Minibinder design against a CASTOR ACT domain-containing protein

Target sequence: MKLKRICAEFSVCKLSRSADLAKLDMTSGFWFLGKTDQEVSLVCETPLVPCHTEEREDGFMAFRIEGILDFSLIGILSELSTILADHGIGIFAVSTFNTDYILVKKENYESALMHLEAAGYTVTGPKEED

Starting binder: GPREGRHPRFGNYTVLDTVEELDRFVRNREIPESSPVLVNLPLDPGPDESREELAERIARALSILAEGLPDDEYDFSVTGVDNIFAALIRRRPQ

Folding the sequences together gives this model.
Amino acid sequence: MKLKRICAEFSVCKLSRSADLAKLDMTSGFWFLGKTDQEVSLVCETPLVPCHTEEREDGFMAFRIEGILDFSLIGILSELSTILADHGIGIFAVSTFNTDYILVKKENYESALMHLEAAGYTVTGPKEED
Amino acid sequence: GPREGRHPRFGNYTVLDTVEELDRFVRNREIPESSPVLVNLPLDPGPDESREELAERIARALSILAEGLPDDEYDFSVTGVDNIFAALIRRRPQ
Repeated sequence: MKLKRICAEFSVCKLSRSADLAKLDMTSGFWFLGKTDQEVSLVCETPLVPCHTEEREDGFMAFRIEGILDFSLIGILSELSTILADHGIGIFAVSTFNTDYILVKKENYESALMHLEAAGYTVTGPKEED
Repeated sequence: GPREGRHPRFGNYTVLDTVEELDRFVRNREIPESSPVLVNLPLDPGPDESREELAERIARALSILAEGLPDDEYDFSVTGVDNIFAALIRRRPQ
């Protein structure tokens, strides 16, 4: 199973449930926006964070699951989460129609990918110094 | 018009490909109770579309999702990846 590095730094934000979402500039970059009866959540590249957030947390790096869009993809997020939790690494997961994106704090990023490689995952994409 | 698809994670789903289809589905309460609706919109400008016009139609799509779906019944998520605006609309579990 393949994982791909995403060459960007991300922030996880909580927006007001009354925020005017139509005023967000959502035409470029990677972003995820979710709305429930409890919150409005935005994940985006750090330079694109809106100026008014209720909370924000910076310093995330990401990778995504590459490959098969079938039943095995459903189980892979659970496996990744368990492996990383066993090494004390917390994740924030974003599920899209096509795959899952996994965010970890920057200080844990290379360690997380190393533990996943040791568990049999193949990691592709440029390293930061590349 | 609306399309149907099958997804390994979501099962059967309905696909909407335009803001006009999204507007109609939300206004007419056509969103199914047991299956999700996927909205796929390009994030690249069309041949005669300015970046401002692109931003306006994306803002309109977000407004329909945020204001047209009852907060106590529906969750939605939207991603912008690979120049595709992809929204997933689901009825909240009880």

All structures and binding outcomes described here were computed, not measured.

1. The first candidate was Phe85→Asn, at a binder strand position whose ring rested against target Trp31. It ranked worse than the starting design. Asn85 hardly reached the tryptophan, and binder Ala66 lost contact with target Leu21. A short polar amide was probably a poor substitute for aromatic packing.

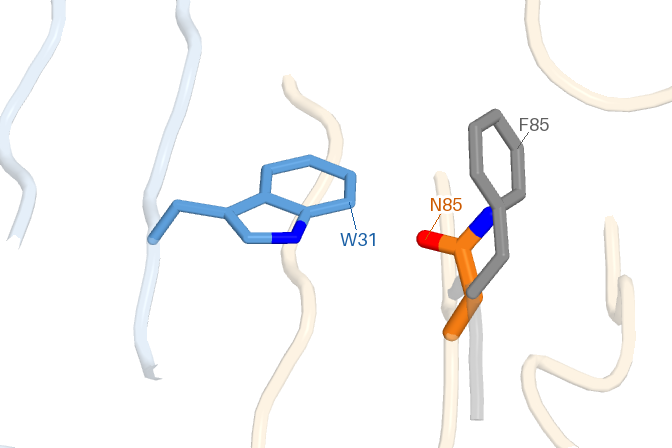
Phe85→Asn beside target Trp31, with the old side chain in gray, the new one in orange and the target in blue. Dashes in these pictures mark polar contacts in a single prediction; some don't hold up in repeat predictions, and the text doesn't count them.

2. Ser77→Leu changed a residue that touched target Phe32 from the binder's pairing strand, the one making backbone hydrogen bonds to the target's sheet. The swap was predicted to be neutral and was not kept. Leucine met target Val94 and Thr96 instead, apparently an even trade.

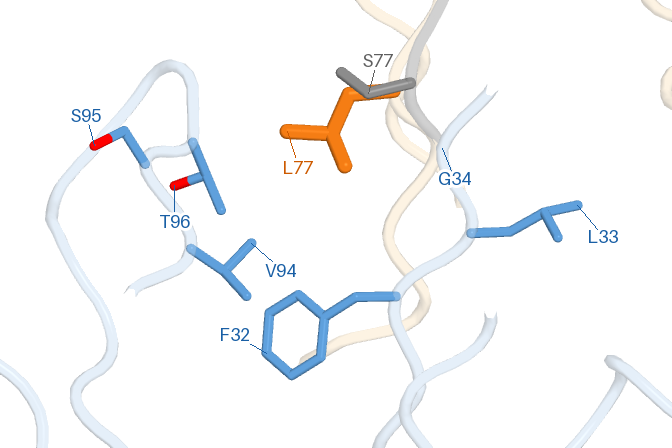
Ser77→Leu with target Phe32, Val94 and Thr96.

3. Further along that strand, Thr79→Val replaced a side chain lying against target Phe32 and Thr96. Computed binding stayed about level, and the starting design remained the current lead. Valine kept target Thr96 and exchanged Phe32 for Phe30, suggesting that the threonine hydroxyl was dispensable.

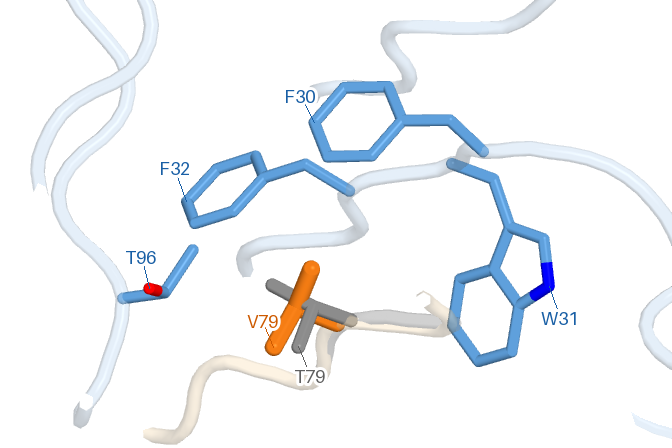
Thr79→Val among target Phe30, Phe32 and Thr96.

4. Arg9→Trp/Leu54→Glu altered a loop arginine salt-bridged to target Asp100 and a helix leucine touching target Thr27. The modelled interface deteriorated sharply. Trp9 lay against target Ile74 with the bridge gone, while Glu54 still met Thr27. Either the lost charge pair or the carboxylate replacing a hydrophobic contact could have been responsible.

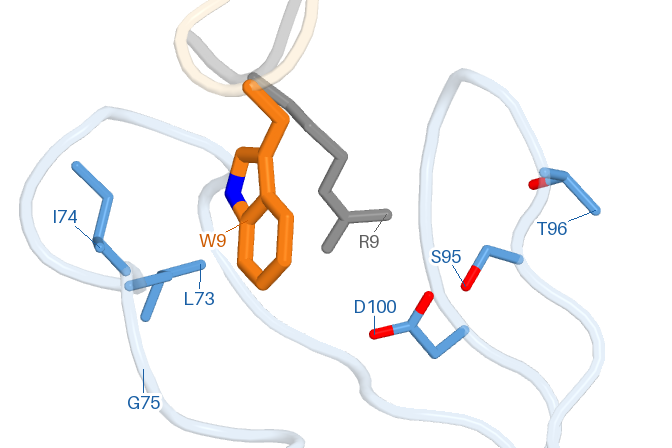
Arg9→Trp near target Ile74 and Asp100.

5. In Asp75→Ala/Arg92→Ser, the original residues contacted target Thr36 and Asp37, respectively. This candidate ranked far worse. The binder could no longer be placed reliably on the target, so no contacts were available to explain the drop or assign it to either swap.

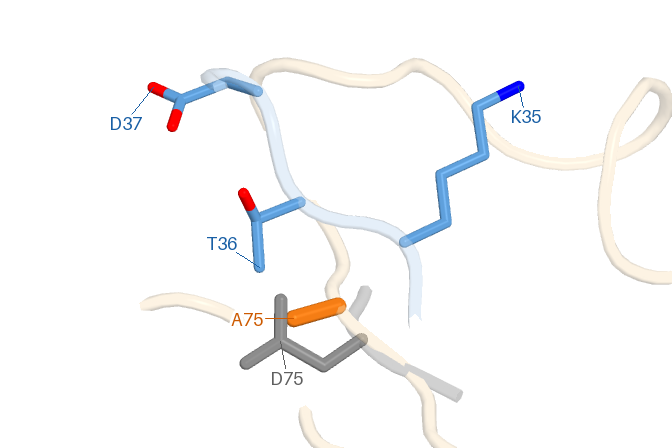
Asp75→Ala with target Lys35, Thr36 and Asp37.

6. Ala66→Gly removed a methyl group from a helix residue that touched target Leu21 and hydrogen-bonded through its backbone to target Lys35. Computed binding went up, making this the current lead. Glycine kept the hydrogen bond and gave up the Leu21 contact. The contacts did not explain the gain, though extra room or backbone freedom may have eased the fit.

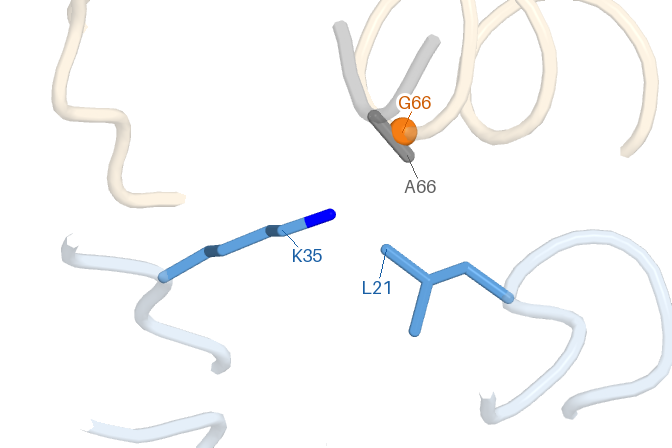
Ala66→Gly beside target Leu21 and Lys35.

7. Leu43→Pro/Arg51→Trp involved two peripheral residues: the loop leucine grazed target Met26 and Thr27, and the helix arginine grazed Thr27. The pair was predicted to be strongly deleterious. Neither new residue held a consistent contact. Such faint interactions hardly accounted for so large a loss, so the swaps may have disturbed the binder's own shape.

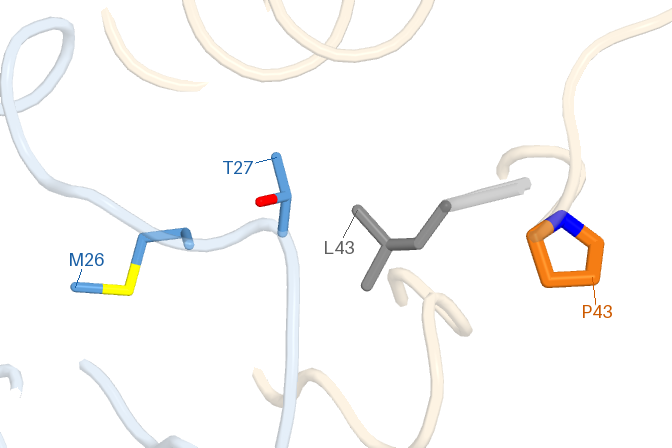
Leu43→Pro near target Met26 and Thr27.

8. Ile58→Ala/Thr79→Ser shortened a helix residue touching target Thr27 and the strand residue touching target Phe32 and Thr96. The candidate ranked worse than the current lead. Ala58 only brushed Thr27, and Ser79 retained Phe32 but not Thr96. Thinner packing at either site was a plausible cause.

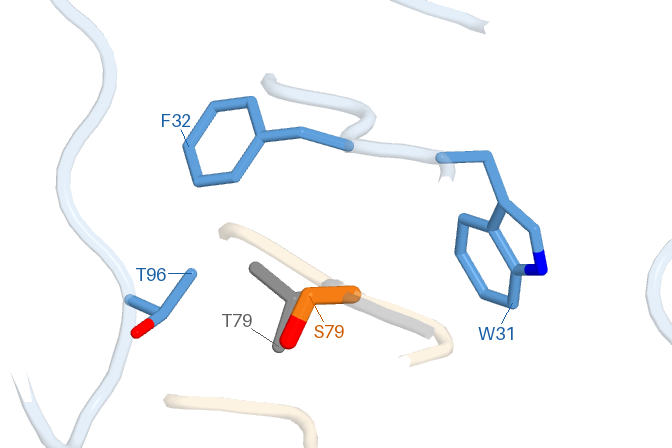
Thr79→Ser with target Trp31, Phe32 and Thr96.

9. Next came Phe76→Tyr/Val81→Thr. The phenylalanine lay against target Leu21 and Lys35, pairing backbones with the latter, and the valine met target Phe30 and Tyr101. Computed binding went down steeply. Thr81 kept its neighbours, but Tyr76 lost Leu21, binder Gly66 lost its bond to Lys35, and binder His7 and Pro8 left target Leu69. Both swaps brought hydroxyls to hydrophobic contacts, where burying them may have been costly.

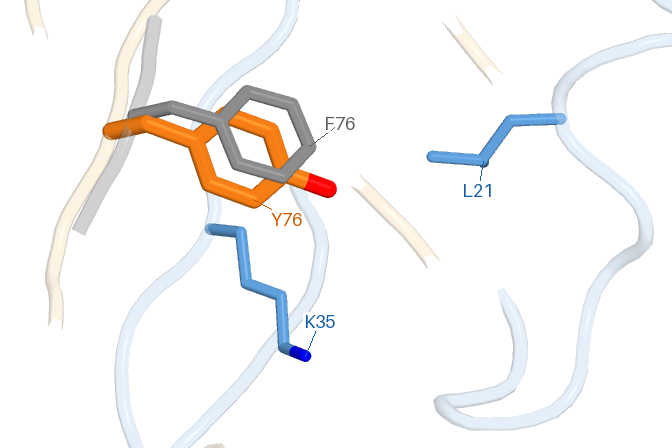
Phe76→Tyr beside target Leu21 and Lys35.

10. Leu43→Phe/Val81→Ala enlarged the leucine that skimmed target Met26 and Thr27 and trimmed the valine on target Phe30 and Tyr101. The ranking hardly moved, and the current lead stood. Phe43 spread across target Met26, Thr27, Ser28 and Trp31, and binder Arg9 reached target Ser95. However, Ala81 kept only Tyr101, while binder Ile58 and Leu62 lost Thr27 and Met26, respectively. Gains and losses seemingly cancelled.

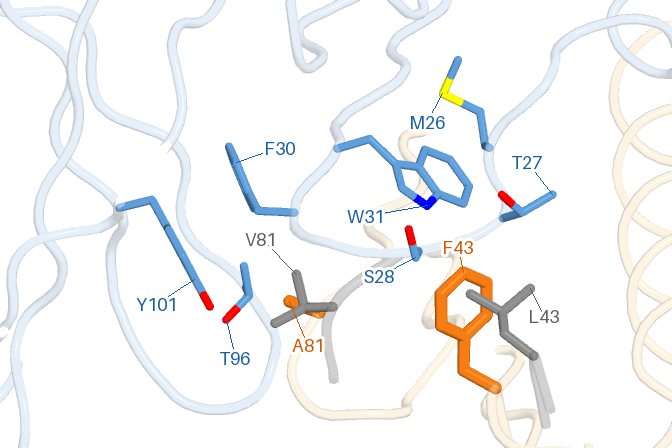
Leu43→Phe/Val81→Ala with target Met26, Thr27, Phe30, Trp31 and Tyr101.

11. Val81→Ala/Ile84→Gln combined the same trim, beside target Phe30 and Tyr101, with a swap at a strand residue that had no lasting target contact. The modelled interface improved, and both swaps joined the current lead. Gln84 hydrogen-bonded to target Asn98, Ala81 again kept only Tyr101, and binder Pro8 left target Leu69. The new polar contact was a plausible source of the gain, but neither swap was tested alone.

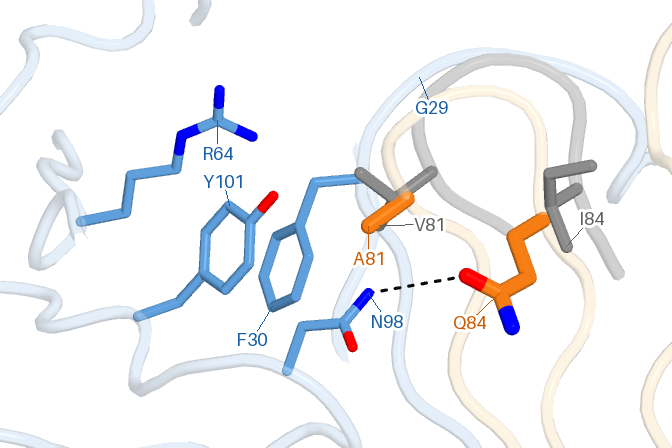
Val81→Ala/Ile84→Gln with target Phe30, Asn98 and Tyr101.

12. Ser63→Asp/Val78→Ser changed a helix serine that grazed target Ala22 and a valine that touched target Trp31 and paired with the backbone of target Leu33. The combination was predicted to be neutral and was set aside. Ser78 preserved those contacts and added a hydrogen bond to the Leu33 backbone, while binder Phe76 also reached Leu33. Asp63 settled on Ala22 but approached target Asp20 as binder Glu67 moved away from it, perhaps exchanging one repulsion for another.

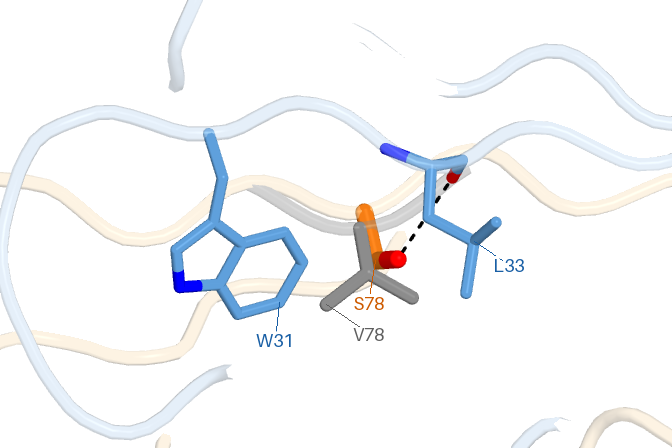
Val78→Ser beside target Trp31 and Leu33.

13. Phe85→Trp enlarged the ring facing target Trp31. Computed binding went down. The new indole still met Trp31, but binder Ala81 lost target Tyr101, suggesting that the extra bulk displaced a neighbouring part of the interface.

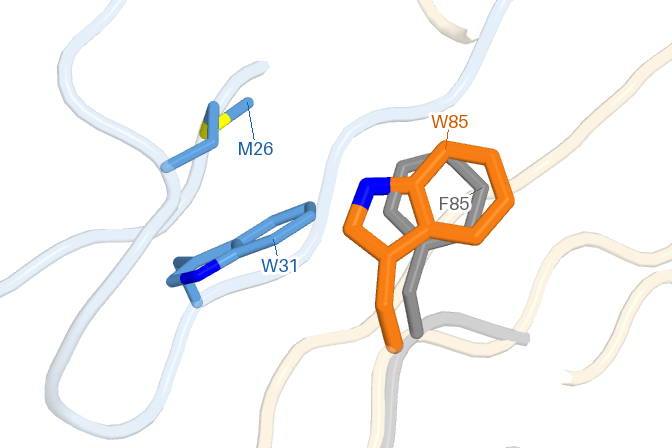
Phe85→Trp with target Met26 and Trp31.

14. Arg9→Asp/Gly80→Ser replaced the arginine that touched target Ser95 and bridged to target Asp100, along with a glycine paired to the backbone of target Trp31. The modelled interface deteriorated. Ser80 kept the pairing, leaned on Trp31 and added hydrogen bonds to the backbones of target Gly29 and Trp31, whereas Asp9 merely brushed target Ile74. As in candidate 4, the missing salt bridge was a likely but unisolated cause.

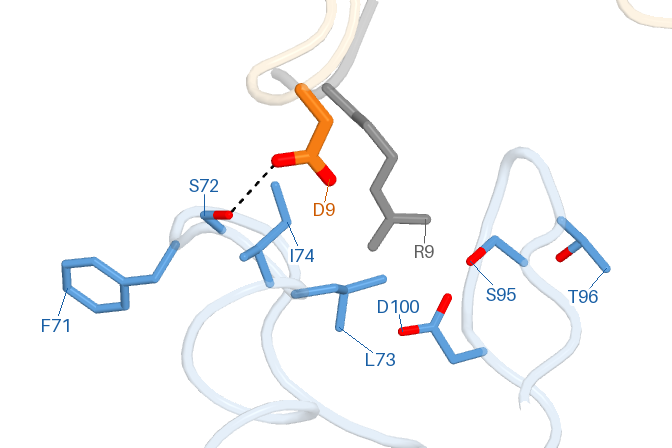
Arg9→Asp near target Ile74, Ser95 and Asp100.

15. In Asn40→Leu/Ile58→Val, the strand asparagine had no regular partner on the target, and the isoleucine rested on target Thr27. The pair was predicted to be beneficial and was carried forward. Leu40 reached target Phe97, while Val58 touched target Met26 as well as Thr27. Better hydrophobic cover of Phe97, a closer helix fit, or both may have helped.

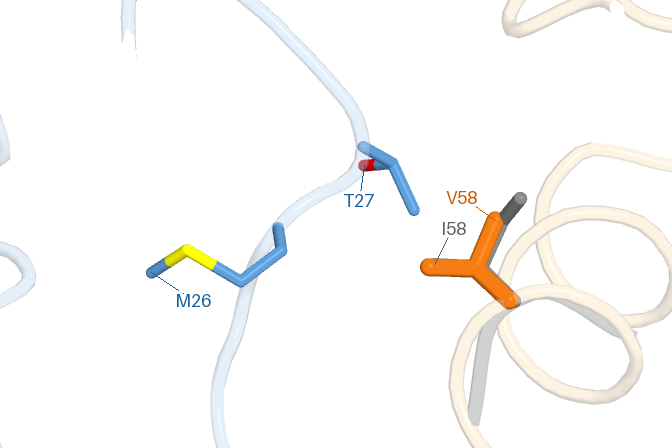
Ile58→Val beside target Met26 and Thr27.

16. Ala59→Tyr/Arg92→Ile altered a helix alanine against target Ala22 and the loop arginine against target Asp37. This candidate ranked worse. Both replacements kept those partners, but binder Leu54 lost target Thr27 and binder Val58 lost target Met26. The tyrosine may have propped the helix away, and removing a positive charge near Asp37 could also have hurt.

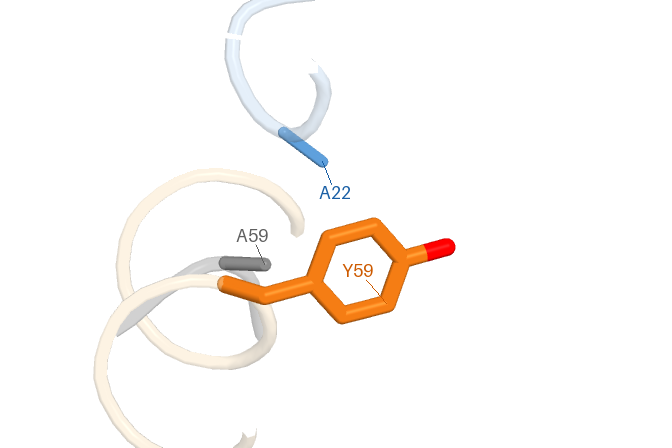
Ala59→Tyr beside target Ala22.

17. Phe76→Tyr/Phe85→Val changed the ring on target Leu21 and Lys35 and the ring on target Trp31. The prediction was deleterious. Val85 still touched Trp31, but Tyr76 again lost Leu21 and binder Gly66 again lost its bond to Lys35. Binder Asp71 gained contacts with Lys35, and binder Leu43 replaced Leu54 on target Thr27. The echo of candidate 9 suggested a poor fit for tyrosine, although the smaller valine could have contributed.

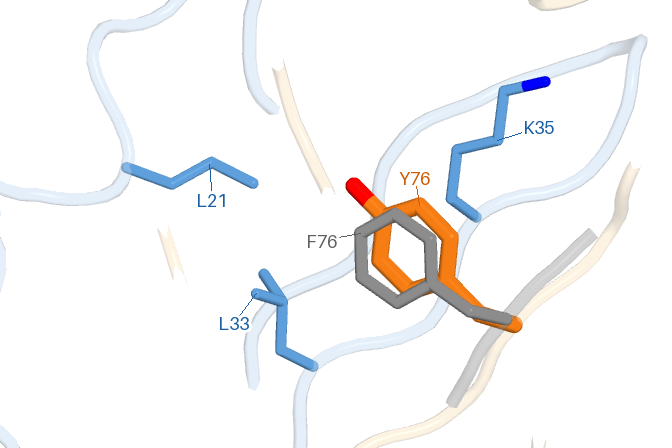
Phe76→Tyr with target Leu21, Leu33 and Lys35.

18. Thr14→Val/Leu38→Met changed two strand residues, a threonine without a stable target contact and a leucine on target Phe97. The modelled interface improved, and both swaps were kept. Val14 remained out of contact and Met38 stayed on Phe97. Binder Phe10 shifted from Phe97 to target Ser95 and Thr96, binder Arg51 formed a salt bridge with target Asp25, and binder Val58 and Leu62 lost target Thr27 and Met26, respectively. The benefit may have come from this resettling, which either swap could have caused.

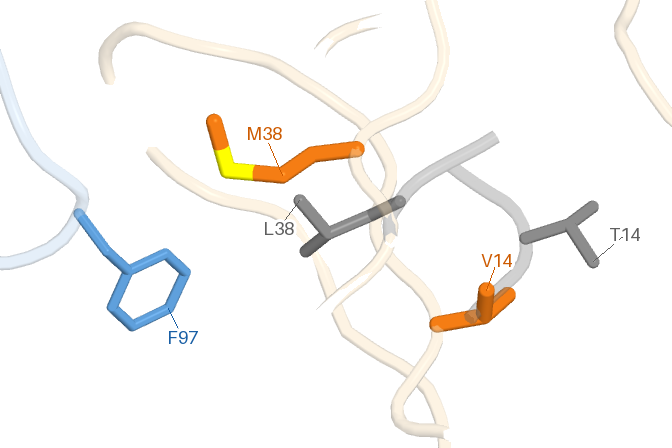
Thr14→Val/Leu38→Met with target Phe97.

Candidate 18 was the best overall, ranking far better than the start with a confidently predicted interface. It carried Thr14→Val/Leu38→Met/Asn40→Leu/Ile58→Val/Ala66→Gly/Val81→Ala/Ile84→Gln.

Final binder: GPREGRHPRFGNYVVLDTVEELDRFVRNREIPESSPVMVLLPLDPGPDESREELAERVARALSILGEGLPDDEYDFSVTGADNQFAALIRRRPQ

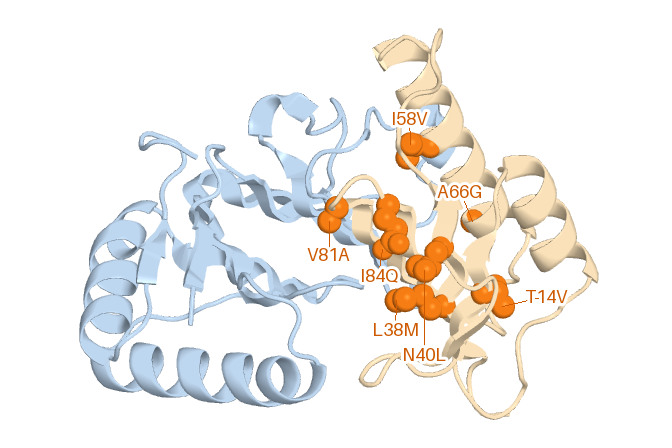
The final complex, with the target in pale blue, the binder in pale orange and side chains that differ from the start as orange spheres.

The predictions favored a binder whose residues 76, 78 and 80 paired backbones with target Lys35, Leu33 and Trp31. Phenylalanine was the best residue tried at binder position 85, against Trp31, and apparently also at 76, while 77 accepted leucine and 79 valine. Target Phe97 was covered by binder His7, Tyr13, Met38 and Leu40, pointing to a preference for aromatic and aliphatic partners. Binder Gln84 ended up there too, with binder Asp82 hydrogen-bonding to target Asn98.

Along the binder helix, the predictions favored glycine at 66 and, on the evidence of paired swaps, a small residue at 59 and a branched hydrophobic one at 58. The best model also matched charges, pairing binder Arg9, Arg51, Asp71 and Asp82 with target Asp100, Asp25, Lys35 and Arg64, respectively.

The clearest choices to avoid were asparagine and tryptophan at binder position 85. Replacing binder Arg9, Arg51, Asp75 or Arg92, or introducing Pro43, Glu54, Tyr59 or Tyr76, was also disfavored, though each was only ever tested alongside another swap.